Side-chain edits to a nanobody designed against a PTS sugar transporter

A leucine closes the target chain, just beyond a helix rich in acidic residues. Together with that helix and a nearby glutamate-bearing strand, it forms the site considered here, on a PTS sugar transporter from Actinomycetes (possibly a single domain of it). All structures and changes in binding below come from computation, with no measurement behind them.

Target sequence: MSTADAIISGLGGAANIVEIEACITRLRTEVKDGSLVDEAALKAAGAHGVLRSGSVVQVVVGPVADTLAEDIEDLL

Starting nanobody: EVQLVESGGGLVQAGGSLRLSCAASGRTDGILGMGWFRQAPGKERTFVARILWKSGATYYADSVKGRFTISRDNAKNTVYLQMNSLKPEDTAIYYCAALDRIATHRIRHYWGQGTQVTVSS

Here is the predicted structure of the unmutated complex.
Amino acid sequence: MSTADAIISGLGGAANIVEIEACITRLRTEVKDGSLVDEAALKAAGAHGVLRSGSVVQVVVGPVADTLAEDIEDLL
Amino acid sequence: EVQLVESGGGLVQAGGSLRLSCAASGRTDGILGMGWFRQAPGKERTFVARILWKSGATYYADSVKGRFTISRDNAKNTVYLQMNSLKPEDTAIYYCAALDRIATHRIRHYWGQGTQVTVSS
Repeated sequence: MSTADAIISGLGGAANIVEIEACITRLRTEVKDGSLVDEAALKAAGAHGVLRSGSVVQVVVGPVADTLAEDIEDLL
Repeated sequence: EVQLVESGGGLVQAGGSLRLSCAASGRTDGILGMGWFRQAPGKERTFVARILWKSGATYYADSVKGRFTISRDNAKNTVYLQMNSLKPEDTAIYYCAALDRIATHRIRHYWGQGTQVTVSS
């Protein structure tokens, strides 16, 4: 199971993800249903932090954010 | 920005076949790929198949491998899902999805309205 797979699962699955943007060290995501987001799973996948504001979930992943976003693109 | 219209759903007996179509319109120059998800009654929407626009690479959920084939019309923004050897477990609303690059490192999902597939035993 790749890091990208684990992050998608922690965000509630591919169908729960509306938008993803890589911002330097963060994945800024918009999800359909925030209650499906599993912060503990995201941290287990390697996230340094998770910031939640309504349907927006920012996952702090460090300098690999761009590479990780590209990996996620292939799985969505 | 992107509109997706599915067609081809219906009622079919187990063992039968259906072909779904999905046409993309609007601002389509950023599309990275298109695919299909499905949602059975009382369950979450799950991945079925995807085709990447540039490479033509295809991906399938394990439950449909060998039975379903995703393809595209190279001249159109249209994808097809050929569903063979259908089982009652395939009964679901099938949703077309498109992955669109709206800026550098920024991607968005777009969804169609869904088309019902019902497989009777």

Residues are numbered sequentially along each chain, not by an antibody scheme. In the starting model, the nanobody's CDR3 runs along the target strand, making backbone hydrogen bonds to the target's Val18, Ile20 and Ala22. Every edit is made in the nanobody, and each variant is compared with the parent sequence, meaning the best design up to that point.

At first pass, Leu99Phe + Arg106Lys is predicted to hurt binding severely. In the parent's CDR3, Leu99 packs against the target's Glu73 and Leu76, while Arg106 lies against the target's Glu19 and Glu21, forming a salt bridge with Glu19. The variant has no reliable pose. Lysine keeps the charge, whereas phenylalanine adds a rigid ring that may not fit. Neither edit is kept.

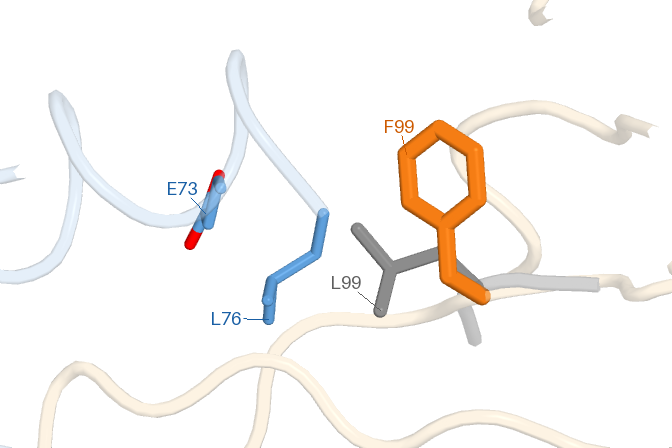
Leu99Phe, overlaid on the parent's pose near target Glu73 and Leu76, with the old side chain gray, the new one orange and target residues blue. Only one of the repeated predictions is pictured each time, with dashes for its possible hydrogen bonds; the text goes by what most predictions agree on, which may be fewer bonds.

As far as predicted binding goes, Arg106Lys alone is neutral. Lysine keeps the packing on the target's Glu19 and Glu21 and forms salt bridges with both, while the binder's His105 and Arg108 each lose some packing. Either cation seems to suit this acidic patch, which points to Leu99Phe as the likely problem in the previous variant. The parent sequence stands.

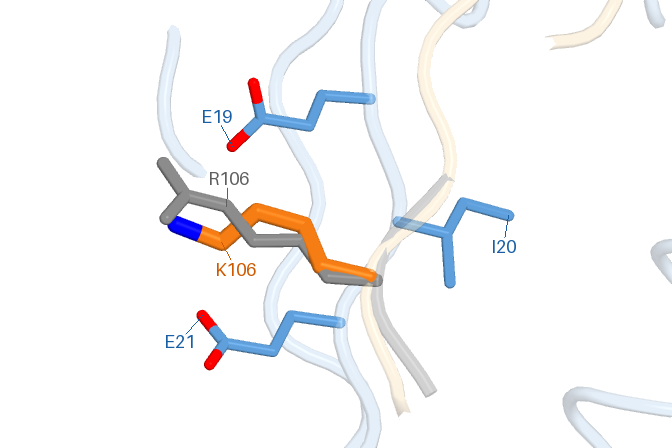
Arg106Lys with target Glu19, Ile20 and Glu21.

In the Arg101Ile + Ile102Val variant, the modelled interaction is greatly weakened. Both positions are in CDR3, where Arg101 forms a salt bridge with the target's Glu73 and Ile102 only grazes the target's Glu19. Isoleucine cannot pair with a carboxylate, but with no dependable model of the complex, the loss cannot be assigned to one edit. Both are dropped.

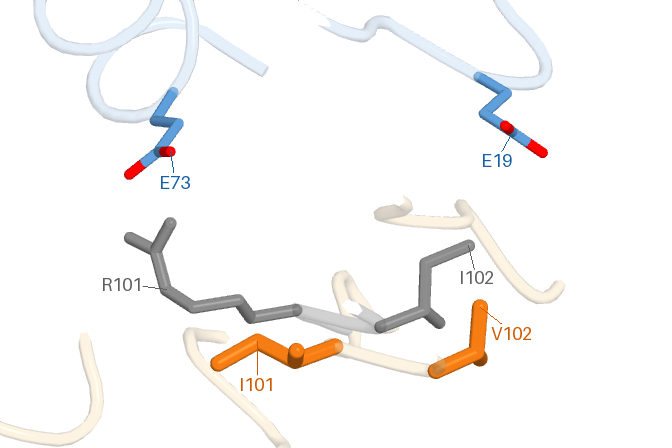
Arg101Ile + Ile102Val, overlaid on the parent's pose near target Glu19 and Glu73.

Swapped into the parent sequence, Arg106Tyr + Ile107Thr sharply impairs predicted binding. Tyrosine removes the charge facing the target's Glu19. Ile107, in CDR3, hydrogen-bonds through its backbone to the target's Ile20 and packs on the target's Glu73, and threonine offers less nonpolar surface there. Either change could explain why no convincing pose emerges, and neither is retained.

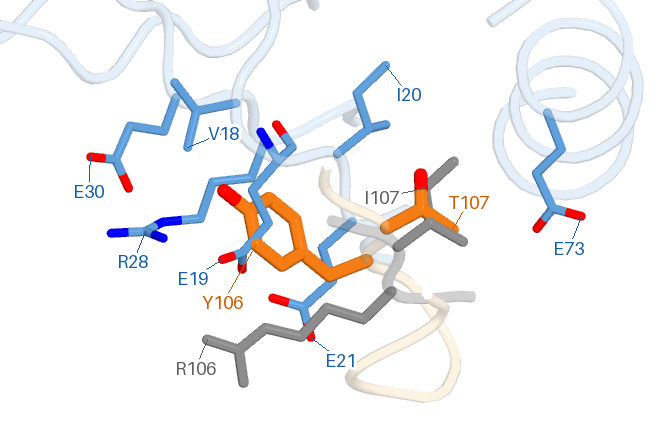
Arg106Tyr + Ile107Thr, overlaid on the parent's pose near target Glu19, Ile20, Glu21 and Glu73.

Arg50Glu + Arg108Met appears, by prediction, to hurt binding badly. Arg50, in CDR2, hydrogen-bonds to the backbone of the target's Asp74 and packs on its Leu76; Arg108, in CDR3, forms a salt bridge with the target's Glu19. The variant cannot be placed with confidence. Removing two cations and adding an anion plausibly suits this acidic surface poorly, and the pair is discarded.

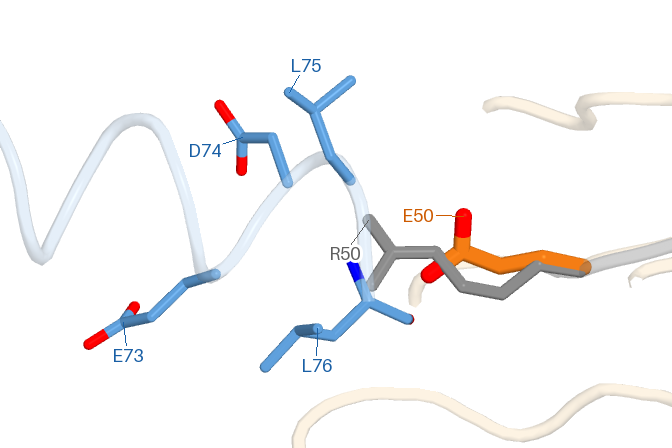
Arg50Glu, overlaid on the parent's pose near target Glu73, Asp74, Leu75 and Leu76.

For predicted binding, Ile107Phe + Arg108Leu is strongly detrimental. Phenylalanine enlarges the side chain facing the target's Glu73, and leucine removes the charge that pairs with the target's Glu19. Without a trustworthy pose the effects cannot be separated, although this is another unfavorable variant lacking Arg108. The parent sequence is unchanged.

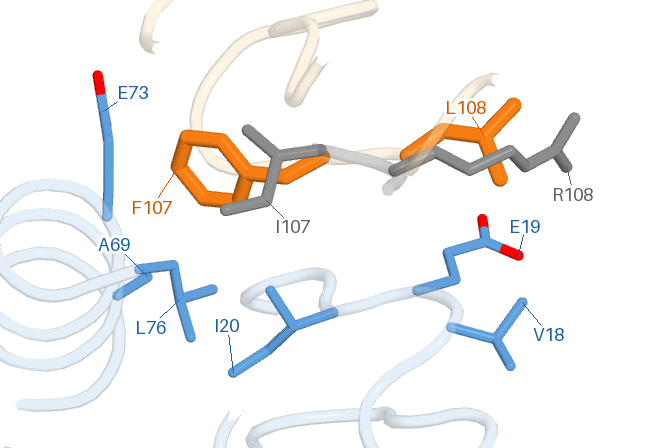
Ile107Phe + Arg108Leu with target Val18, Glu19, Ile20, Ala69 and Glu73.

In the Gly33Thr variant, the predicted interaction is strengthened. Gly33, in CDR1, makes no steady contact, whereas threonine hydrogen-bonds to the backbone of the target's terminal Leu76. The binder's Ile107 also gains packing on the target's Ile20. A short hydroxyl-bearing side chain appears well suited to the polar backbone at the chain end. This variant becomes the parent sequence.

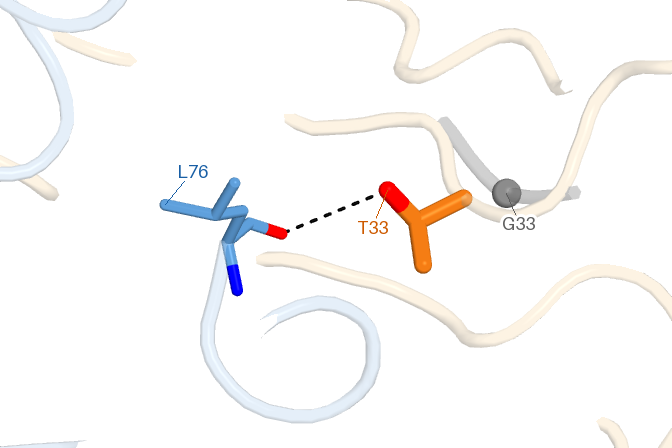
Gly33Thr with target Leu76.

Placed in this new parent, Ile107Phe + His109Phe greatly impairs modelled binding. Phe107 adds packing on the target's Ala69 and Ile72. In CDR3, Phe109 keeps the backbone pairing with the target's Val18 but loses histidine's hydrogen bonds to the backbone of the target's Ala14 and Ile17. The binder's Phe37 and Arg50 also lose some packing. The missing polar bonds may outweigh the added nonpolar contact, and the variant is set aside.

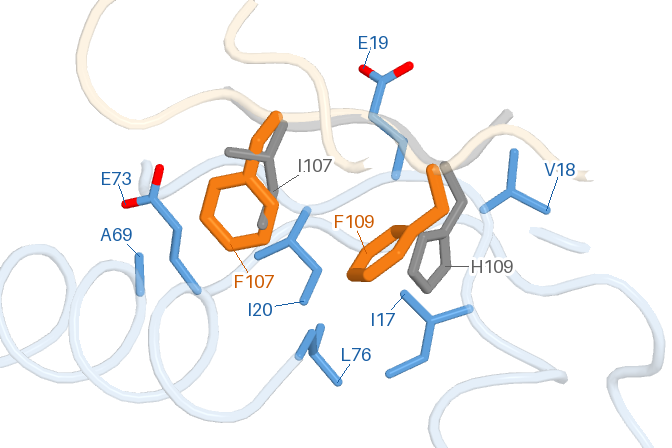
Ile107Phe + His109Phe with target Ile17, Val18, Ile20, Ala69, Glu73 and Leu76.

Thr33Met + Arg50Tyr looks very harmful to predicted binding. In the parent, Thr33 hydrogen-bonds to the backbone of the target's Leu76, and Arg50 to that of both Leu75 and Leu76. Methionine lacks the hydroxyl and tyrosine the charge, so the failure to find a credible pose may reflect a poorer grip on the chain end. Neither edit is carried forward.

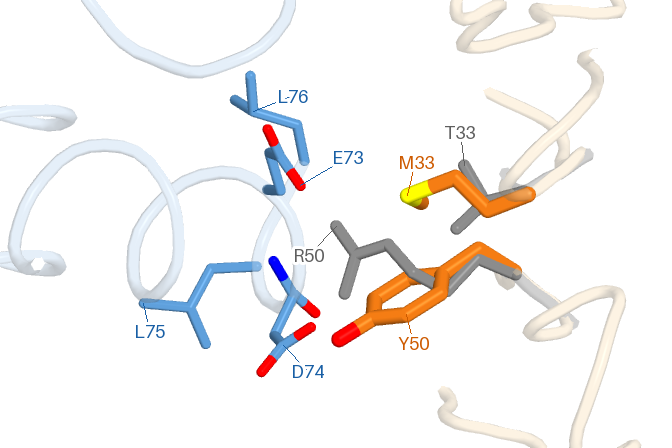
Thr33Met + Arg50Tyr, overlaid on the parent's pose near target Asp74, Leu75 and Leu76.

Where predicted binding is concerned, His105Gly is highly detrimental. His105, in CDR3, packs on the target's Ala22 and shares a backbone hydrogen bond with it. Glycine could in principle keep that bond, yet the pose becomes unreliable. Lost packing and a more flexible loop are both plausible reasons. The parent keeps its histidine.

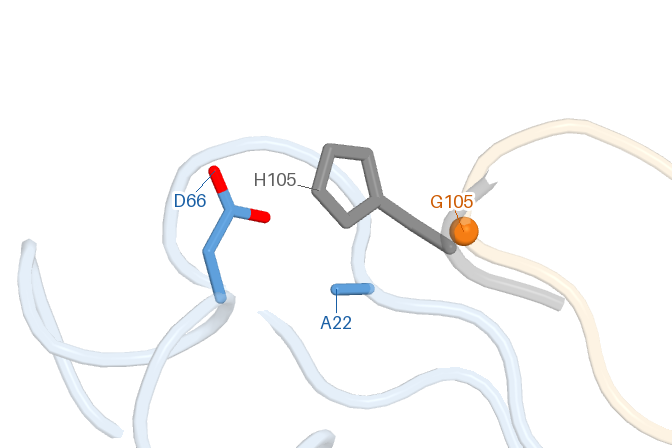
His105Gly with target Ala22 and Asp66.

With Arg101Ser + His105Leu, the computed interaction is much weaker. Serine gives up the salt bridge to the target's Glu73, and leucine replaces the polar ring beside the target's Ala22 with a branched hydrocarbon. No well-defined complex is available to show which matters more, and both edits are dropped.

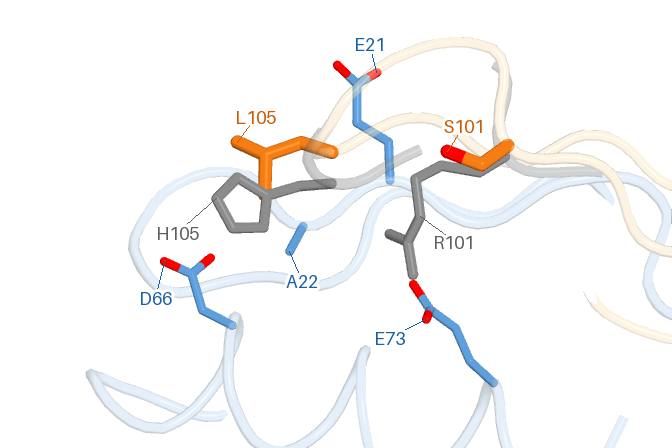
Arg101Ser + His105Leu, overlaid on the parent's pose near target Ala22, Asp66 and Glu73.

Introduced into the parent sequence, Arg50Gly + Leu99Ile severely impairs predicted binding. Glycine removes the side chain that holds the target's Leu75 and Leu76. Isoleucine keeps leucine's size but branches closer to the backbone, which may disturb packing on the target's Glu73 and Leu76. The pose is uncertain, and the variant is not kept.

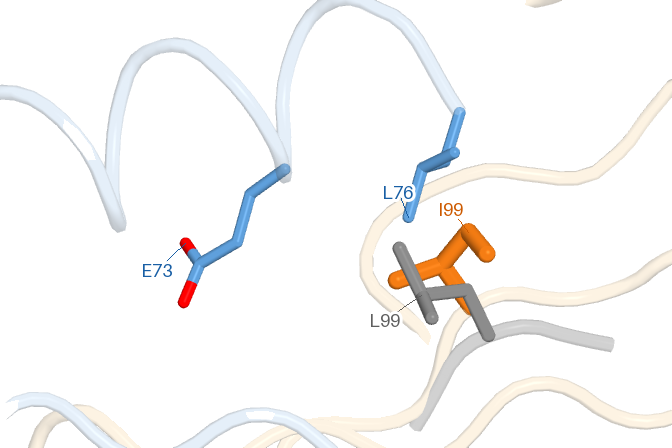
Leu99Ile with target Glu73 and Leu76.

Ile102Leu + His109Phe is expected to hurt binding greatly. Ile102 has only marginal contact with the target's Glu19, while His109 hydrogen-bonds to the backbone of the target's Ala14 and Ile17. No reliable pose results. Both variants containing Phe109 fare poorly, which suggests that the polar ring matters, though neither isolates it. The parent sequence stands.

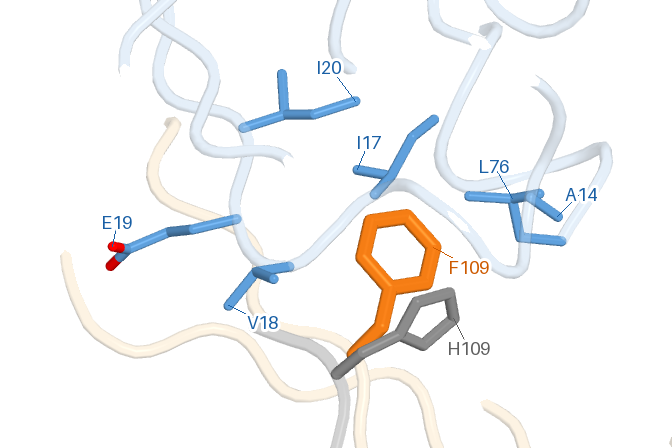
His109Phe with target Ala14, Ile17, Val18 and Leu76.

In terms of modelled binding, Arg106His + Arg108Tyr is heavily detrimental. Both arginines form salt bridges with the target's Glu19, and both give way to rings with little or no charge. Leaving that glutamate without these partners may be why the binder finds no settled position. The edits are discarded.

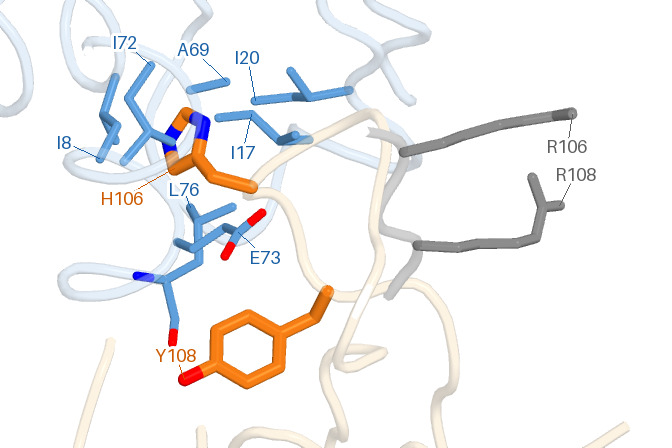
Arg106His + Arg108Tyr, overlaid on the parent's pose, with target Ile17, Ile20, Ala69 and Glu73.

In the Arg101Leu + Ile107Leu variant, the predicted interaction is far weaker. One edit removes the salt bridge to the target's Glu73, and the other reshapes the side chain packed against the target's Ile20 and Glu73. There is no dependable pose, and the parent's contacts do not reveal which edit is responsible. Neither is retained.

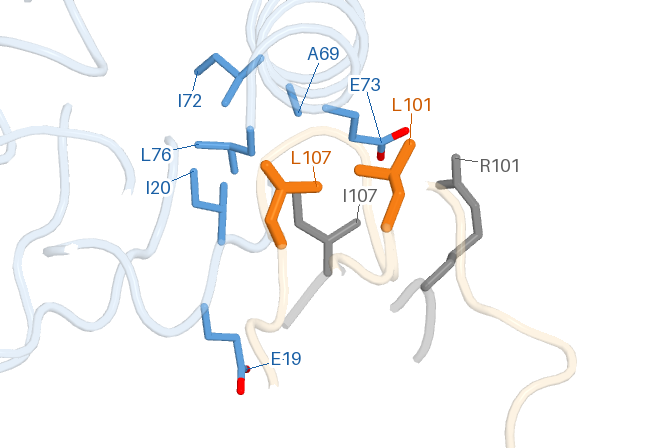
Arg101Leu + Ile107Leu, overlaid on the parent's pose near target Ile20, Ala69, Ile72 and Glu73.

Swapped into the parent sequence, Asp100Val + Ile107Phe boosts predicted binding. Phe107 keeps the contacts with the target's Ile20 and Glu73 and extends to its Ala69, Ile72 and Leu76. The binder's Arg108 gains packing on the target's Val18 and a salt bridge with its Glu30. CDR3 position 100 makes no steady contact before or after, though valine removes a negative charge from a binder facing an acidic site. The ring appears to fill the space between strand and helix, so its earlier poor results may stem from the accompanying edits at 108 and 109. Credit cannot be divided here, and both edits enter the parent sequence.

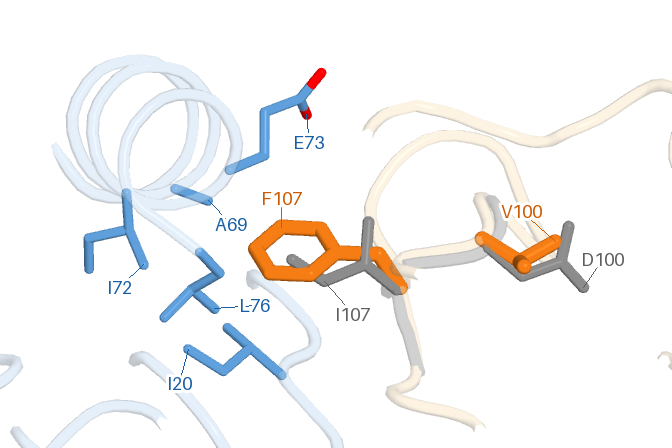
Asp100Val + Ile107Phe with target Ile20, Ala69, Ile72, Glu73 and Leu76.

Leu52Lys + Arg106Lys is predicted to help binding. Leu52, in CDR2, only brushes the target's Asp74, whereas lysine hydrogen-bonds to the backbone of the target's Glu73, Asp74 and Leu76. An amino group suits the free carbonyls at the end of a helix. Lys106 still packs on the target's Glu19 and Glu21, but without a salt bridge. The binder's His105 gains a hydrogen bond to the target's Glu70, while Arg50 and Phe107 lose some packing. Since Arg106Lys alone is neutral in the starting design, Lys52 is the likelier source of the gain. Both edits are carried forward.

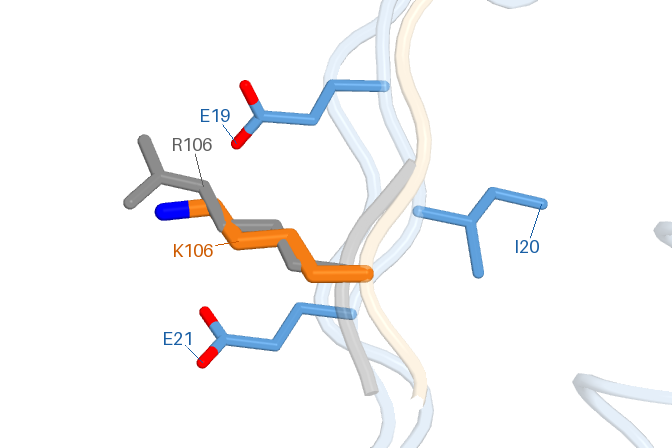
Arg106Lys with target Glu19, Ile20 and Glu21.

As far as computed binding goes, Arg101Ser + His105Tyr is neutral. Ser101 makes no steady contact, so the salt bridge to the target's Glu73 is gone. Tyr105 keeps the backbone bond to the target's Ala22 and packs on its Ala22, Asp66 and Glu70, but loses the hydrogen bond to Glu70. The binder's Lys106 no longer packs on the target's Glu19. Arg101 thus seems dispensable in this setting, and a polar ring may serve at 105 where glycine does not. The parent sequence is retained.

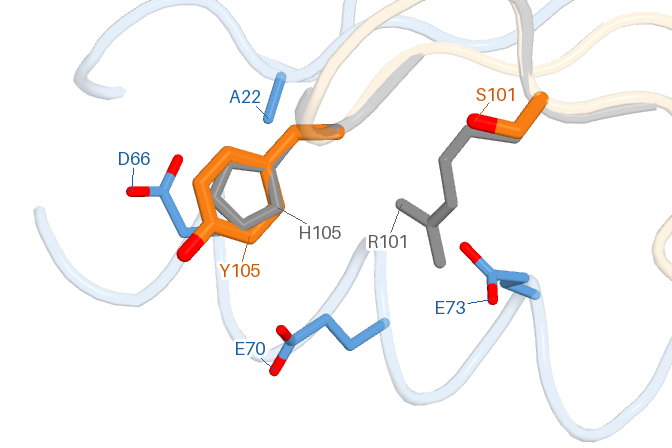
Arg101Ser + His105Tyr with target Ala22, Asp66, Glu70 and Glu73.

The best design overall carries Gly33Thr + Leu52Lys + Asp100Val + Arg106Lys + Ile107Phe. It is predicted to bind far better than the starting nanobody, with a confidently modelled interface.

Final nanobody: EVQLVESGGGLVQAGGSLRLSCAASGRTDGILTMGWFRQAPGKERTFVARIKWKSGATYYADSVKGRFTISRDNAKNTVYLQMNSLKPEDTAIYYCAALVRIATHKFRHYWGQGTQVTVSS

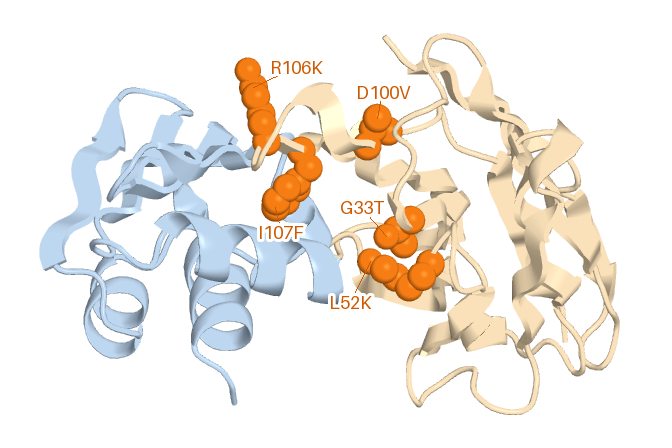
The final complex, with the target pale blue, the binder pale orange and the side chains that differ from the start as orange spheres.

The predictions favor a binder that pairs its CDR3 backbone with the target strand through positions 105, 107 and 109 while gripping the target's chain end. That grip calls for hydrogen-bond donors toward the backbone from Glu73 to Leu76, supplied by the binder's Thr33, Arg50 and Lys52, with Leu99 packed alongside. Position 107 accommodates phenylalanine against the target's Ile20, Ala69 and Ile72, at least alongside Val100. The target's glutamates appear to favor arginine at binder position 108 and either arginine or lysine at 106. Histidine suits 109, and histidine or possibly tyrosine suits 105.

The predictions argue against glycine at binder position 105 and probably phenylalanine at 99. They also disfavor replacing Arg50, Arg108 or His109 and removing the charge at 106, although that evidence comes only from paired edits.